Design review of a minibinder against a Tdi1 C-terminal domain protein

The target is a T6SS immunity protein Tdi1 C-terminal domain-containing protein from Micrococcales.

Target sequence: MVTFDRFTPHAPIAAETIEQFAEHAPAGAVEMWRDYGAGAVGSDQFVRVIDPARGRQMLDGSIPLPETVVPMFTTGLADVVVWAQSMFLLYTFRWGTLQFTRDLTLDELTERMQDPTILDEDFRRQPYPLAATRQGIPAHEECFGFVPLLALGGPNKVTHLQKMGLYEHIAVITQLAGAPRPTGYLFEDE

Starting binder sequence: ETLSQSLFLVYQKTGMPFEELMEHATIFGRLRYGDNSDKTIERIKRNLRLMVKQGKPLDVTDKPDN

This is the structural model for those sequences.
């Protein structure tokens, strides 16, 4: 059972949408979407639960979206987590990487997404809290993006983060730097 | 770097079983190249078998011959 210690609601996810995605979603997703809807996890709102239909619409052209792929989360740094039949995939667009899981449940993933150490080490969250303090927490479809882009060799400096449109930023990164590449298992490369 | 090269490097780094590598070739090939990607996935698997046999990444294309 997915449980968030803190959750800031953004919008409900329609029952029709939940039914549409139930066939391809991981165990626990239907209940998570019904119980919480779309919104933000934790006090810093780094992780976002997204409407999977909205996610597919907005990520079209930026990542490949076979019918079985279910977008589930984004982050305030424009990362995207999808479910792809048997594994979660983490797209870290700013670094051009794609990490994947094995034998991980949605309950286990969401528990780890509430652990500050895991967020810093495995989701590379470190620049987000300071940017959020200085510029305010990004809205549901906003993120902080590096200007110039890290993916094209820009410096990794928190002062280069600017609040911007999430899906527009993802599209720019993928058009200019290409698709993220597989680099290893998430949670196993300390 | 090609998808097959990326997957081979992950295979070397993680020590995953060969069967798992083949499963990932299908999943990531379908993900990257879409629903009509069967020939590309077969090429990726062939490229990975060659790289595993030779113990190193190879400069080969994932595009199927036409």
């Amino acid at each position: 059972m997915v449980t968030f210690d803190r959750f800031t609601p953004h919008a409900p996810i329609a029952a029709e949408t939940i039914e549409q995605f139930a066939e391809h979603a991981p165990a626990g997703a239907v209940e998570m979407w019904r119980d919480y809807g779309a919104g933000a996890v934790g006090s810093d709102q780094f992780v976002r639960v997204i409407d999977p239909a909205r996610g597919r619409q907005m990520l079209d052209g930026s990542i490949p979206l076979p019918e079985t792929v279910v977008p589930m989360f984004t982050t305030g740094l424009a990362d995207v987590v999808v479910w792809a039949q048997s594994m979660f995939l983490l797209y870290t667009f700013r670094w051009g990487t794609l990490q994947f899981t094995r034998d991980l449940t949605l309950d286990e993933l969401t528990e780890r997404m509430q652990d500050p150490t895991i967020l810093d080490e495995d989701f590379r969250r470190q620049p987000y809290p300071l940017a959020a303090t200085r510029q305010g927490i990004p809205a549901h479809e906003e993120c902080f993006g590096f200007v110039p882009l890290l993916a094209l060799g820009g410096p990794n400096k928190v002062t280069h983060l600017q609040k911007m449109g999430l899906y527009e930023h993802i599209a720019v990164i993928t058009q200019l730097a290409g698709a993220p590449r597989p680099t290893g298992y998430l949670f196993e490369d300390e | 770097e090609t998808l097959s090269q990326s997957l081979f490097l992950v295979y070397q780094k993680t020590g995953m079983p060969f069967e798992e590598l083949m499963e990932h070739a299908t999943i990531f090939g379908r993900l990257r190249y879409g629903d009509n990607s069967d020939k590309t996935i077969e090429r990726i698997k062939r490229n990975l078998r060659l790289m595993v046999k030779q113990g190193k990444p190879l400069d080969v294309t994932d595009k199927p011959d036409n």

Every structure and binding outcome here is a prediction from modeled complexes, and none has been measured.

Once Leu3→Phe/Arg32→Val is in the binder, predicted affinity is far lower. In the parent sequence, meaning the best design so far, Leu3 in the first helix rests on target Pro182, and Arg32 in the second only grazes target Pro64. The variant has no reliable bound model, so neither edit can be singled out.

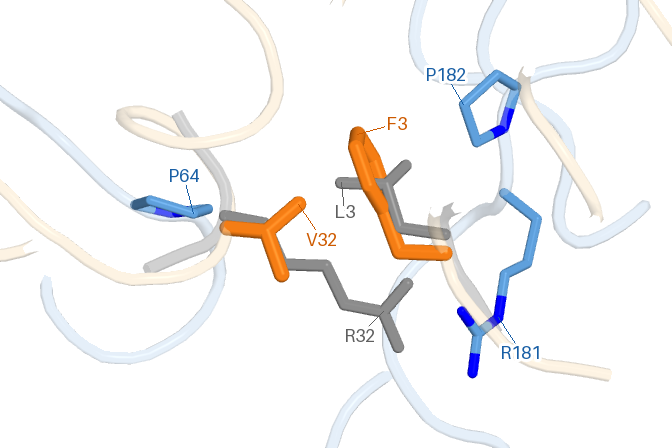
Leu3→Phe/Arg32→Val near target Pro64, Arg181 and Pro182, with old side chains gray, new ones orange and target residues blue. Each close-up shows one of several predicted models, with close polar atoms joined by dashes; the text follows the consensus of the predictions, so the two can differ.

Arg30→Lys, compared with the parent sequence, is predicted to preserve affinity. In the second helix, lysine keeps the positive charge and turns a glancing contact with target Pro66 into packing. Binder Arg32 reaches target Ala179 and binder Asp35 hydrogen-bonds to the backbone of target Glu67, while binder Ile27 leaves target Met87. These shifts may cancel, and the edit is not kept.

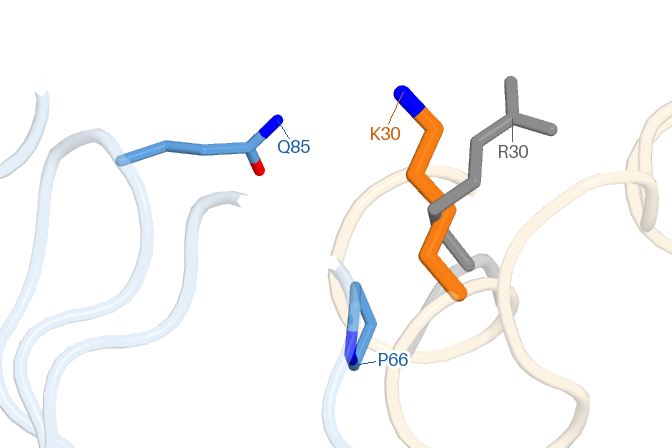
Arg30→Lys beside target Pro66 and Gln85.

The Leu3→Phe/Leu31→Phe variant is expected to bind much more weakly than the parent sequence. Binder Leu31, in the second helix, normally sits against target Pro64 and Leu89, and Leu3 against target Pro182. Both edits add bulk to existing hydrophobic contacts, so crowding is plausible, but the model is too uncertain to show it.

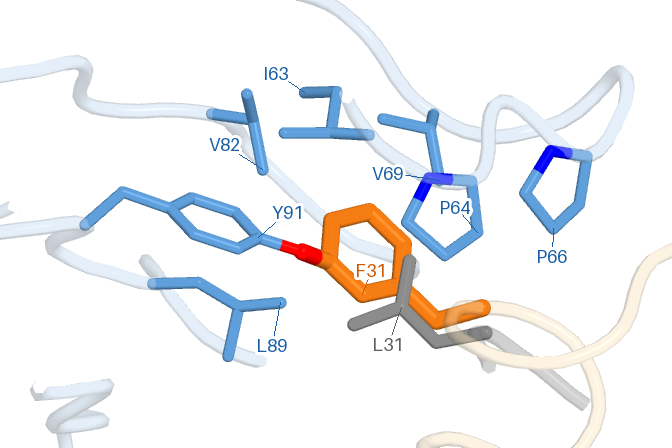
Leu31→Phe among target Pro64, Pro66, Val69, Leu89 and Tyr91.

With Leu3→Ile/Phe28→Leu, predicted affinity is lower. Ile3 loses the hold on target Pro182. In the second helix, Phe28 spans target Met87, Leu89, Leu98, Phe100 and Pro182, whereas the smaller leucine misses Met87 and Leu98. The salt bridge from binder Glu1 to target Arg181 also goes. New contacts from binder Ser6, Met16 and Glu23 apparently fail to compensate. Thinner hydrophobic coverage is a likely cause, though either edit could be responsible.

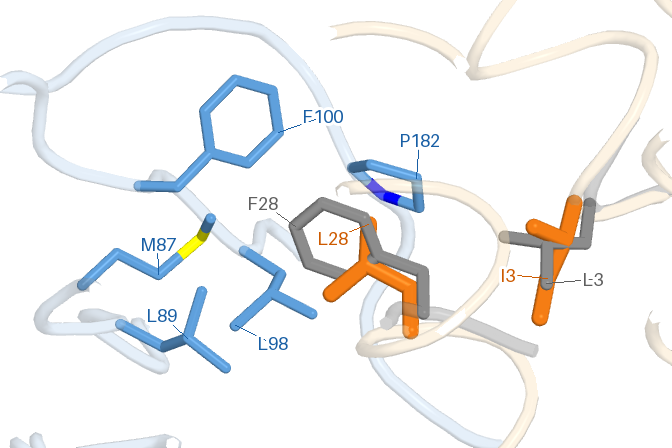
Leu3→Ile/Phe28→Leu with target Met87, Leu89, Leu98, Phe100 and Pro182.

Lys13→Ala is predicted to reduce affinity sharply. From the first helix, binder Lys13 hydrogen-bonds to the backbone of target Thr183. Alanine has neither the reach nor a side-chain donor, and no dependable complex emerges, suggesting that this bond helps seat the helix.

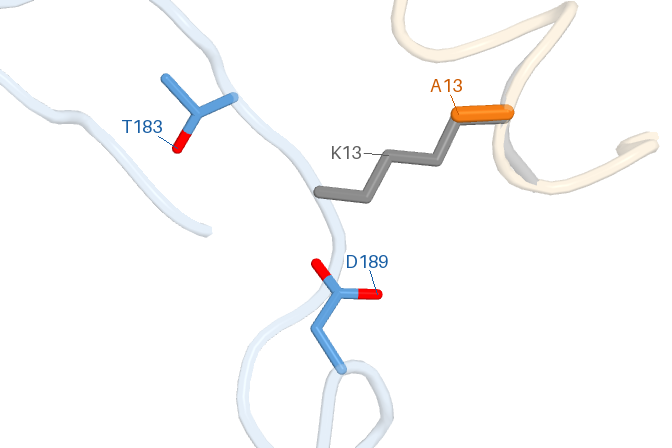
Lys13→Ala, laid onto the parent's pose, near target Thr183 and Asp189.

The Lys13→Glu variant is expected to show far weaker binding than the parent sequence. Its placement on the target is again uncertain. Glutamate restores some length but cannot donate to the backbone carbonyl of target Thr183, so the position probably needs a donor, a positive charge or both.

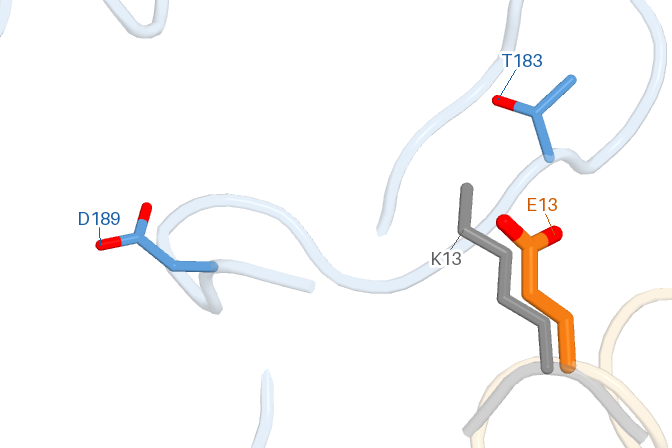
Lys13→Glu near target Thr183 and Asp189.

Once Glu1→Arg/Arg30→Lys is in the sequence, modeled affinity falls. Binder Glu1, in the N-terminal loop, forms a salt bridge with target Arg181. Arg1 packs against that residue but brings like charges together, while Lys30 only brushes target Pro66, as arginine does. Since Arg30→Lys alone is neutral, the charge reversal is the likelier cause.

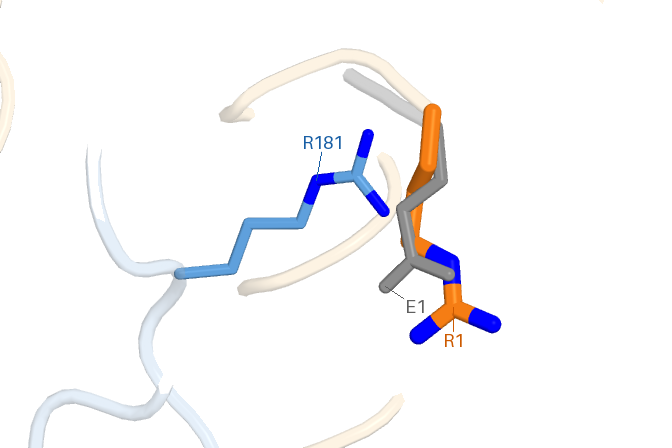
Glu1→Arg beside target Arg181.

Leu31→Phe on its own is predicted to reduce affinity greatly. Leucine fits against target Pro64 and Leu89, while phenylalanine yields no trustworthy bound model. A rigid ring may be too large here. This edit could account for the Leu3→Phe/Leu31→Phe result, leaving the effect of Phe3 unknown.

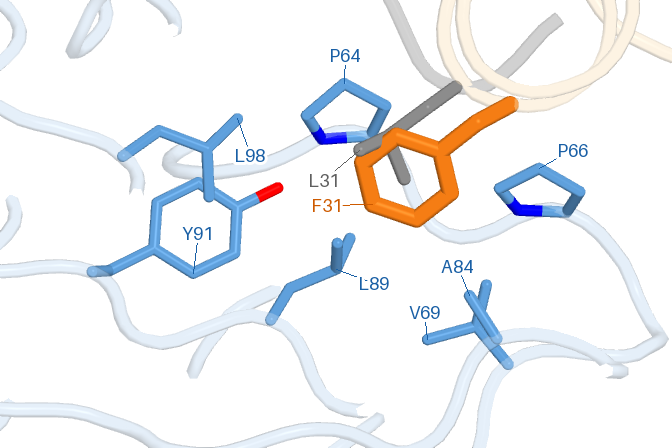
Leu31→Phe among target Pro64, Pro66, Val69, Ala84, Leu89, Tyr91 and Leu98.

The His24→Leu variant is expected to bind more strongly than the parent sequence. In the second helix, His24 lies against target Phe100 and hydrogen-bonds to target Tyr185. Leucine gives up the bond and keeps the packing. A nonpolar side chain probably suits this aromatic surface because it costs less to strip of water, and leucine also favors a helix. This variant becomes the parent sequence.

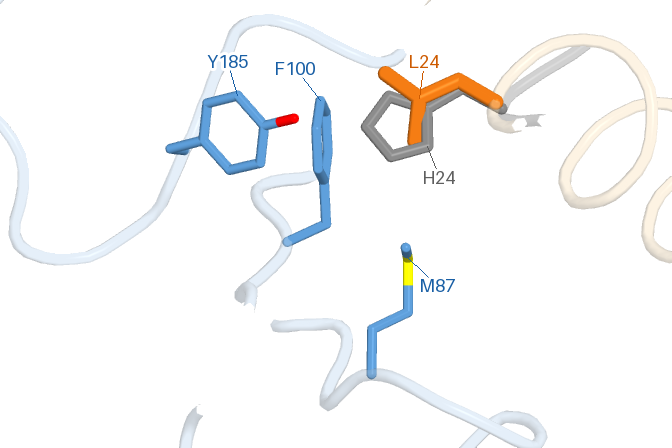
His24→Leu with target Met87, Phe100 and Tyr185.

With Glu1→Arg alone added to the new parent, predicted affinity is far lower. Glu1 here packs against target Arg181, and arginine again sets a positive charge next to it. Binder Leu3 also loses target Pro182, and binder Val10 loses target Gly184, consistent with repulsion loosening the first helix.

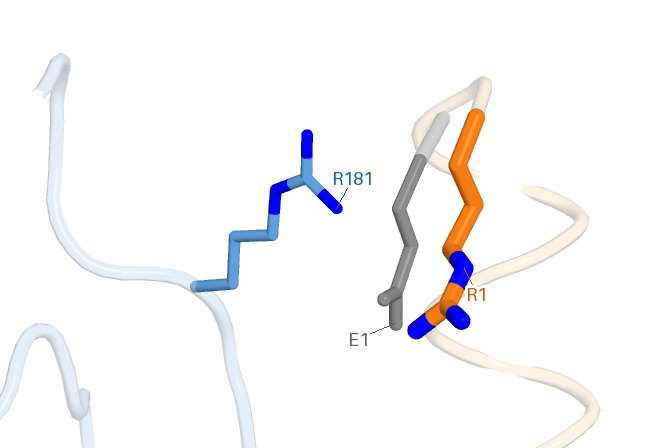
Glu1→Arg next to target Arg181.

Lys13→Arg/Leu31→Gln is predicted to weaken binding severely. In the parent, Lys13 bonds to the backbone of target Thr183 and lies against target Glu190, while Leu31 covers target Pro64 and Pro66. Arginine keeps the charge but changes the donor geometry, and glutamine puts a polar amide on a nonpolar patch. Either could be costly, and the unreliable model cannot separate them.

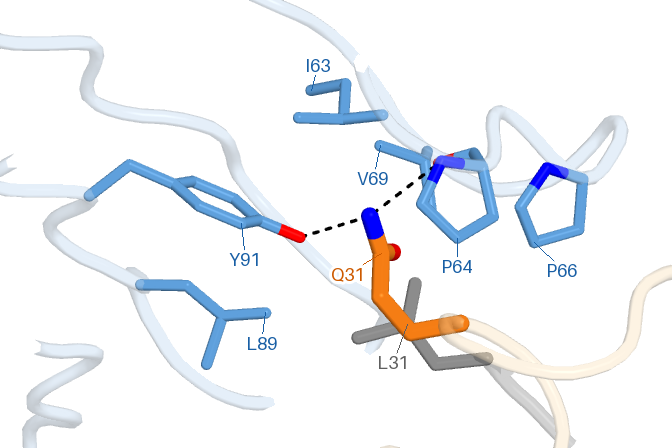
Leu31→Gln among target Ile63, Pro64, Pro66, Val69, Leu89 and Tyr91.

The Glu20→Val/Ile27→His variant is expected to bind far more weakly than the parent sequence. Both edits lie in the second helix, where Glu20 makes a salt bridge with target Arg102 and a hydrogen bond to target Tyr185, and Ile27 rests on target Met87. Valine cannot make those polar bonds and is a poor helix former, while histidine is a more polar partner for methionine. No convincing complex results, and the cause remains unresolved.

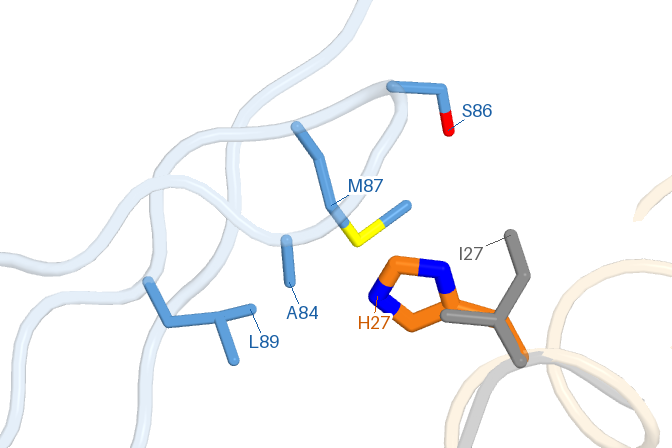
Ile27→His, laid onto the parent's pose, near target Ala84, Ser86, Met87 and Leu89.

Once Thr2→Ser is in the sequence, computed affinity is lower. Neither side chain makes a lasting target contact from the N-terminal loop. Binder Leu3 and Val10 lose target Pro182 and Gly184, respectively, while binder Met16, Glu23 and Leu24 gain contacts with target Phe100, Ser86 and Met87. The binder may shift slightly, but the contacts do not explain why removing a methyl group matters.

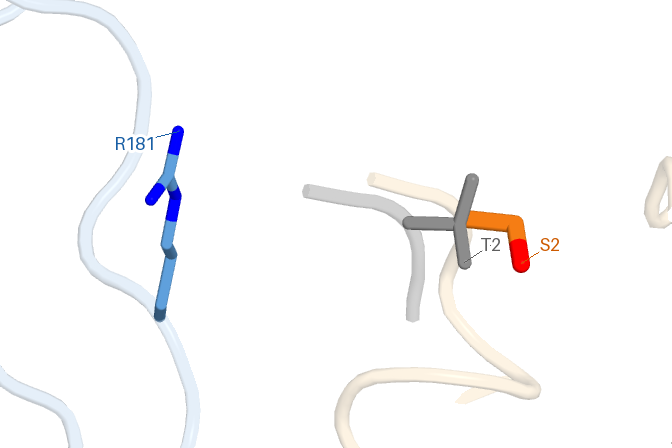
Thr2→Ser near target Arg181.

Arg32→Phe/Leu58→Ile, compared with the parent sequence, is predicted to enhance affinity greatly. Where Arg32 only skims target Pro64, Phe32 packs against both Pro64 and target Leu98. Binder Phe28 gives up Leu98 and picks up target Met87, so the two rings share the hydrophobic surface. Binder position 58, in a loop, has no stable target contact before or after. Phe32 is thus the likelier source of the gain, although it is not tested alone. Both edits enter the parent sequence.

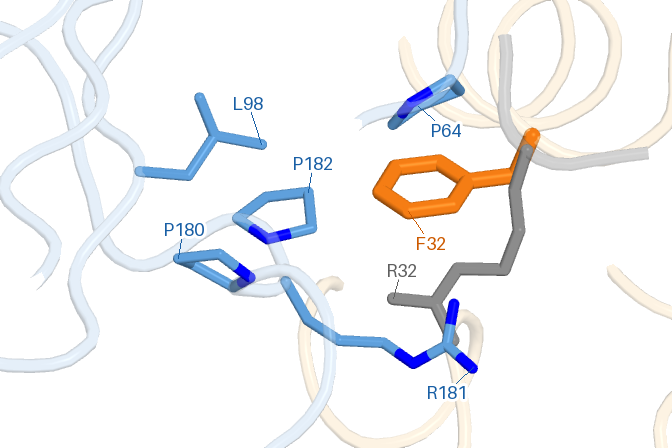
Arg32→Phe with target Pro64, Leu98, Pro180, Arg181 and Pro182.

The Thr2→Ser/Glu20→Lys variant is expected to bind on par with the parent sequence. Ser2 loses a faint contact with target Arg181. Lys20 loses the salt bridge to target Arg102 and the hydrogen bond to target Tyr185, which it now just grazes. Those bonds seem dispensable in this parent, perhaps because the expanded hydrophobic contact holds the binder in place. Neither edit is kept.

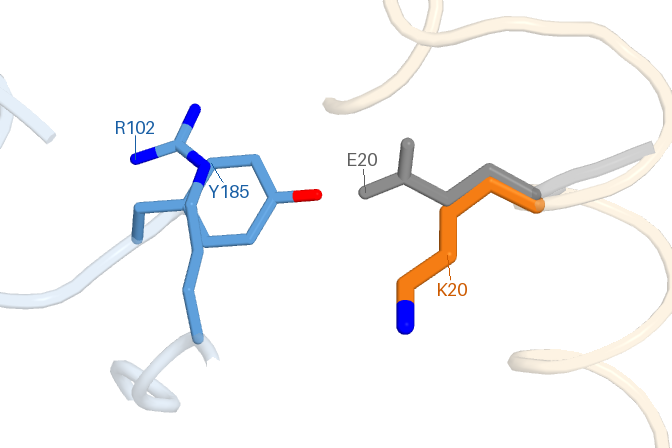
Glu20→Lys near target Arg102 and Tyr185.

With Asp59→Pro, predicted affinity is essentially unchanged. This binder loop position makes no steady target contact with either residue, so removing the charge and stiffening the backbone probably matter little to the interface. The edit is not kept.

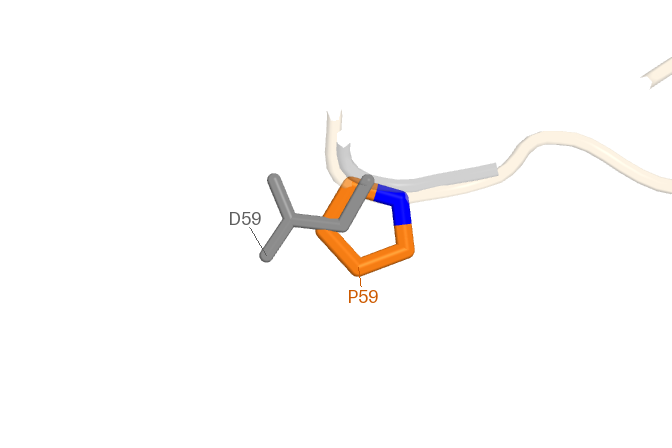
Asp59→Pro, with no target residue close enough to be drawn.

The best design carries His24→Leu/Arg32→Phe/Leu58→Ile. It is predicted to bind far better than the starting design, and its interface is modeled with confidence.

Final binder sequence: ETLSQSLFLVYQKTGMPFEELMELATIFGRLFYGDNSDKTIERIKRNLRLMVKQGKPIDVTDKPDN

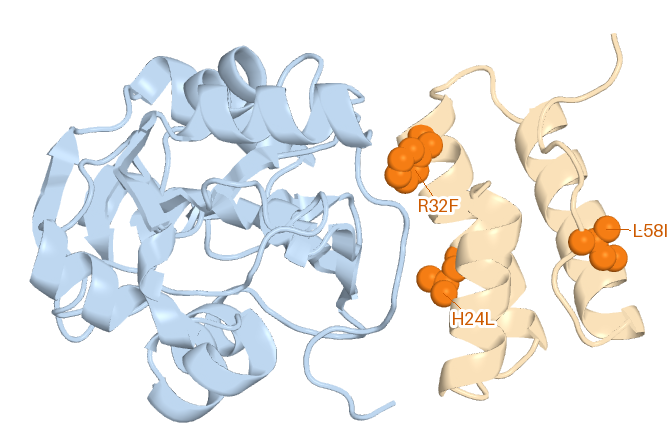
The final complex, with the target pale blue, the binder pale orange and side chains that differ from the start as orange spheres.

The predictions favor a nonpolar face on the binder's second helix, covering the target's hydrophobic strand residues and nearby prolines. Binder Leu24 meets target Phe100, Ile27 meets target Met87, and Phe28 spans target Met87, Leu89, Phe100 and Pro182. Binder Leu31 covers target Pro64 and Pro66, and Phe32 covers target Pro64 and Leu98. Size appears to matter by position: the best design has rings at 28 and 32, but a ring at 31 is strongly disfavored. Support for the choices at 27, 28 and 32 comes only from paired edits.

Along the first helix, the models favor keeping binder Leu3 and Leu7 on target Pro182, Val10 on target Thr183 and Gly184, and especially Lys13, which bonds to the backbone of target Thr183 and forms a salt bridge with target Glu190 in the best design. They argue against alanine or glutamate at binder position 13 and against arginine at position 1, beside target Arg181. Binder Thr2 is safer left alone, while positions 30 and 59, and possibly 20, tolerate the replacements tried without a predicted gain.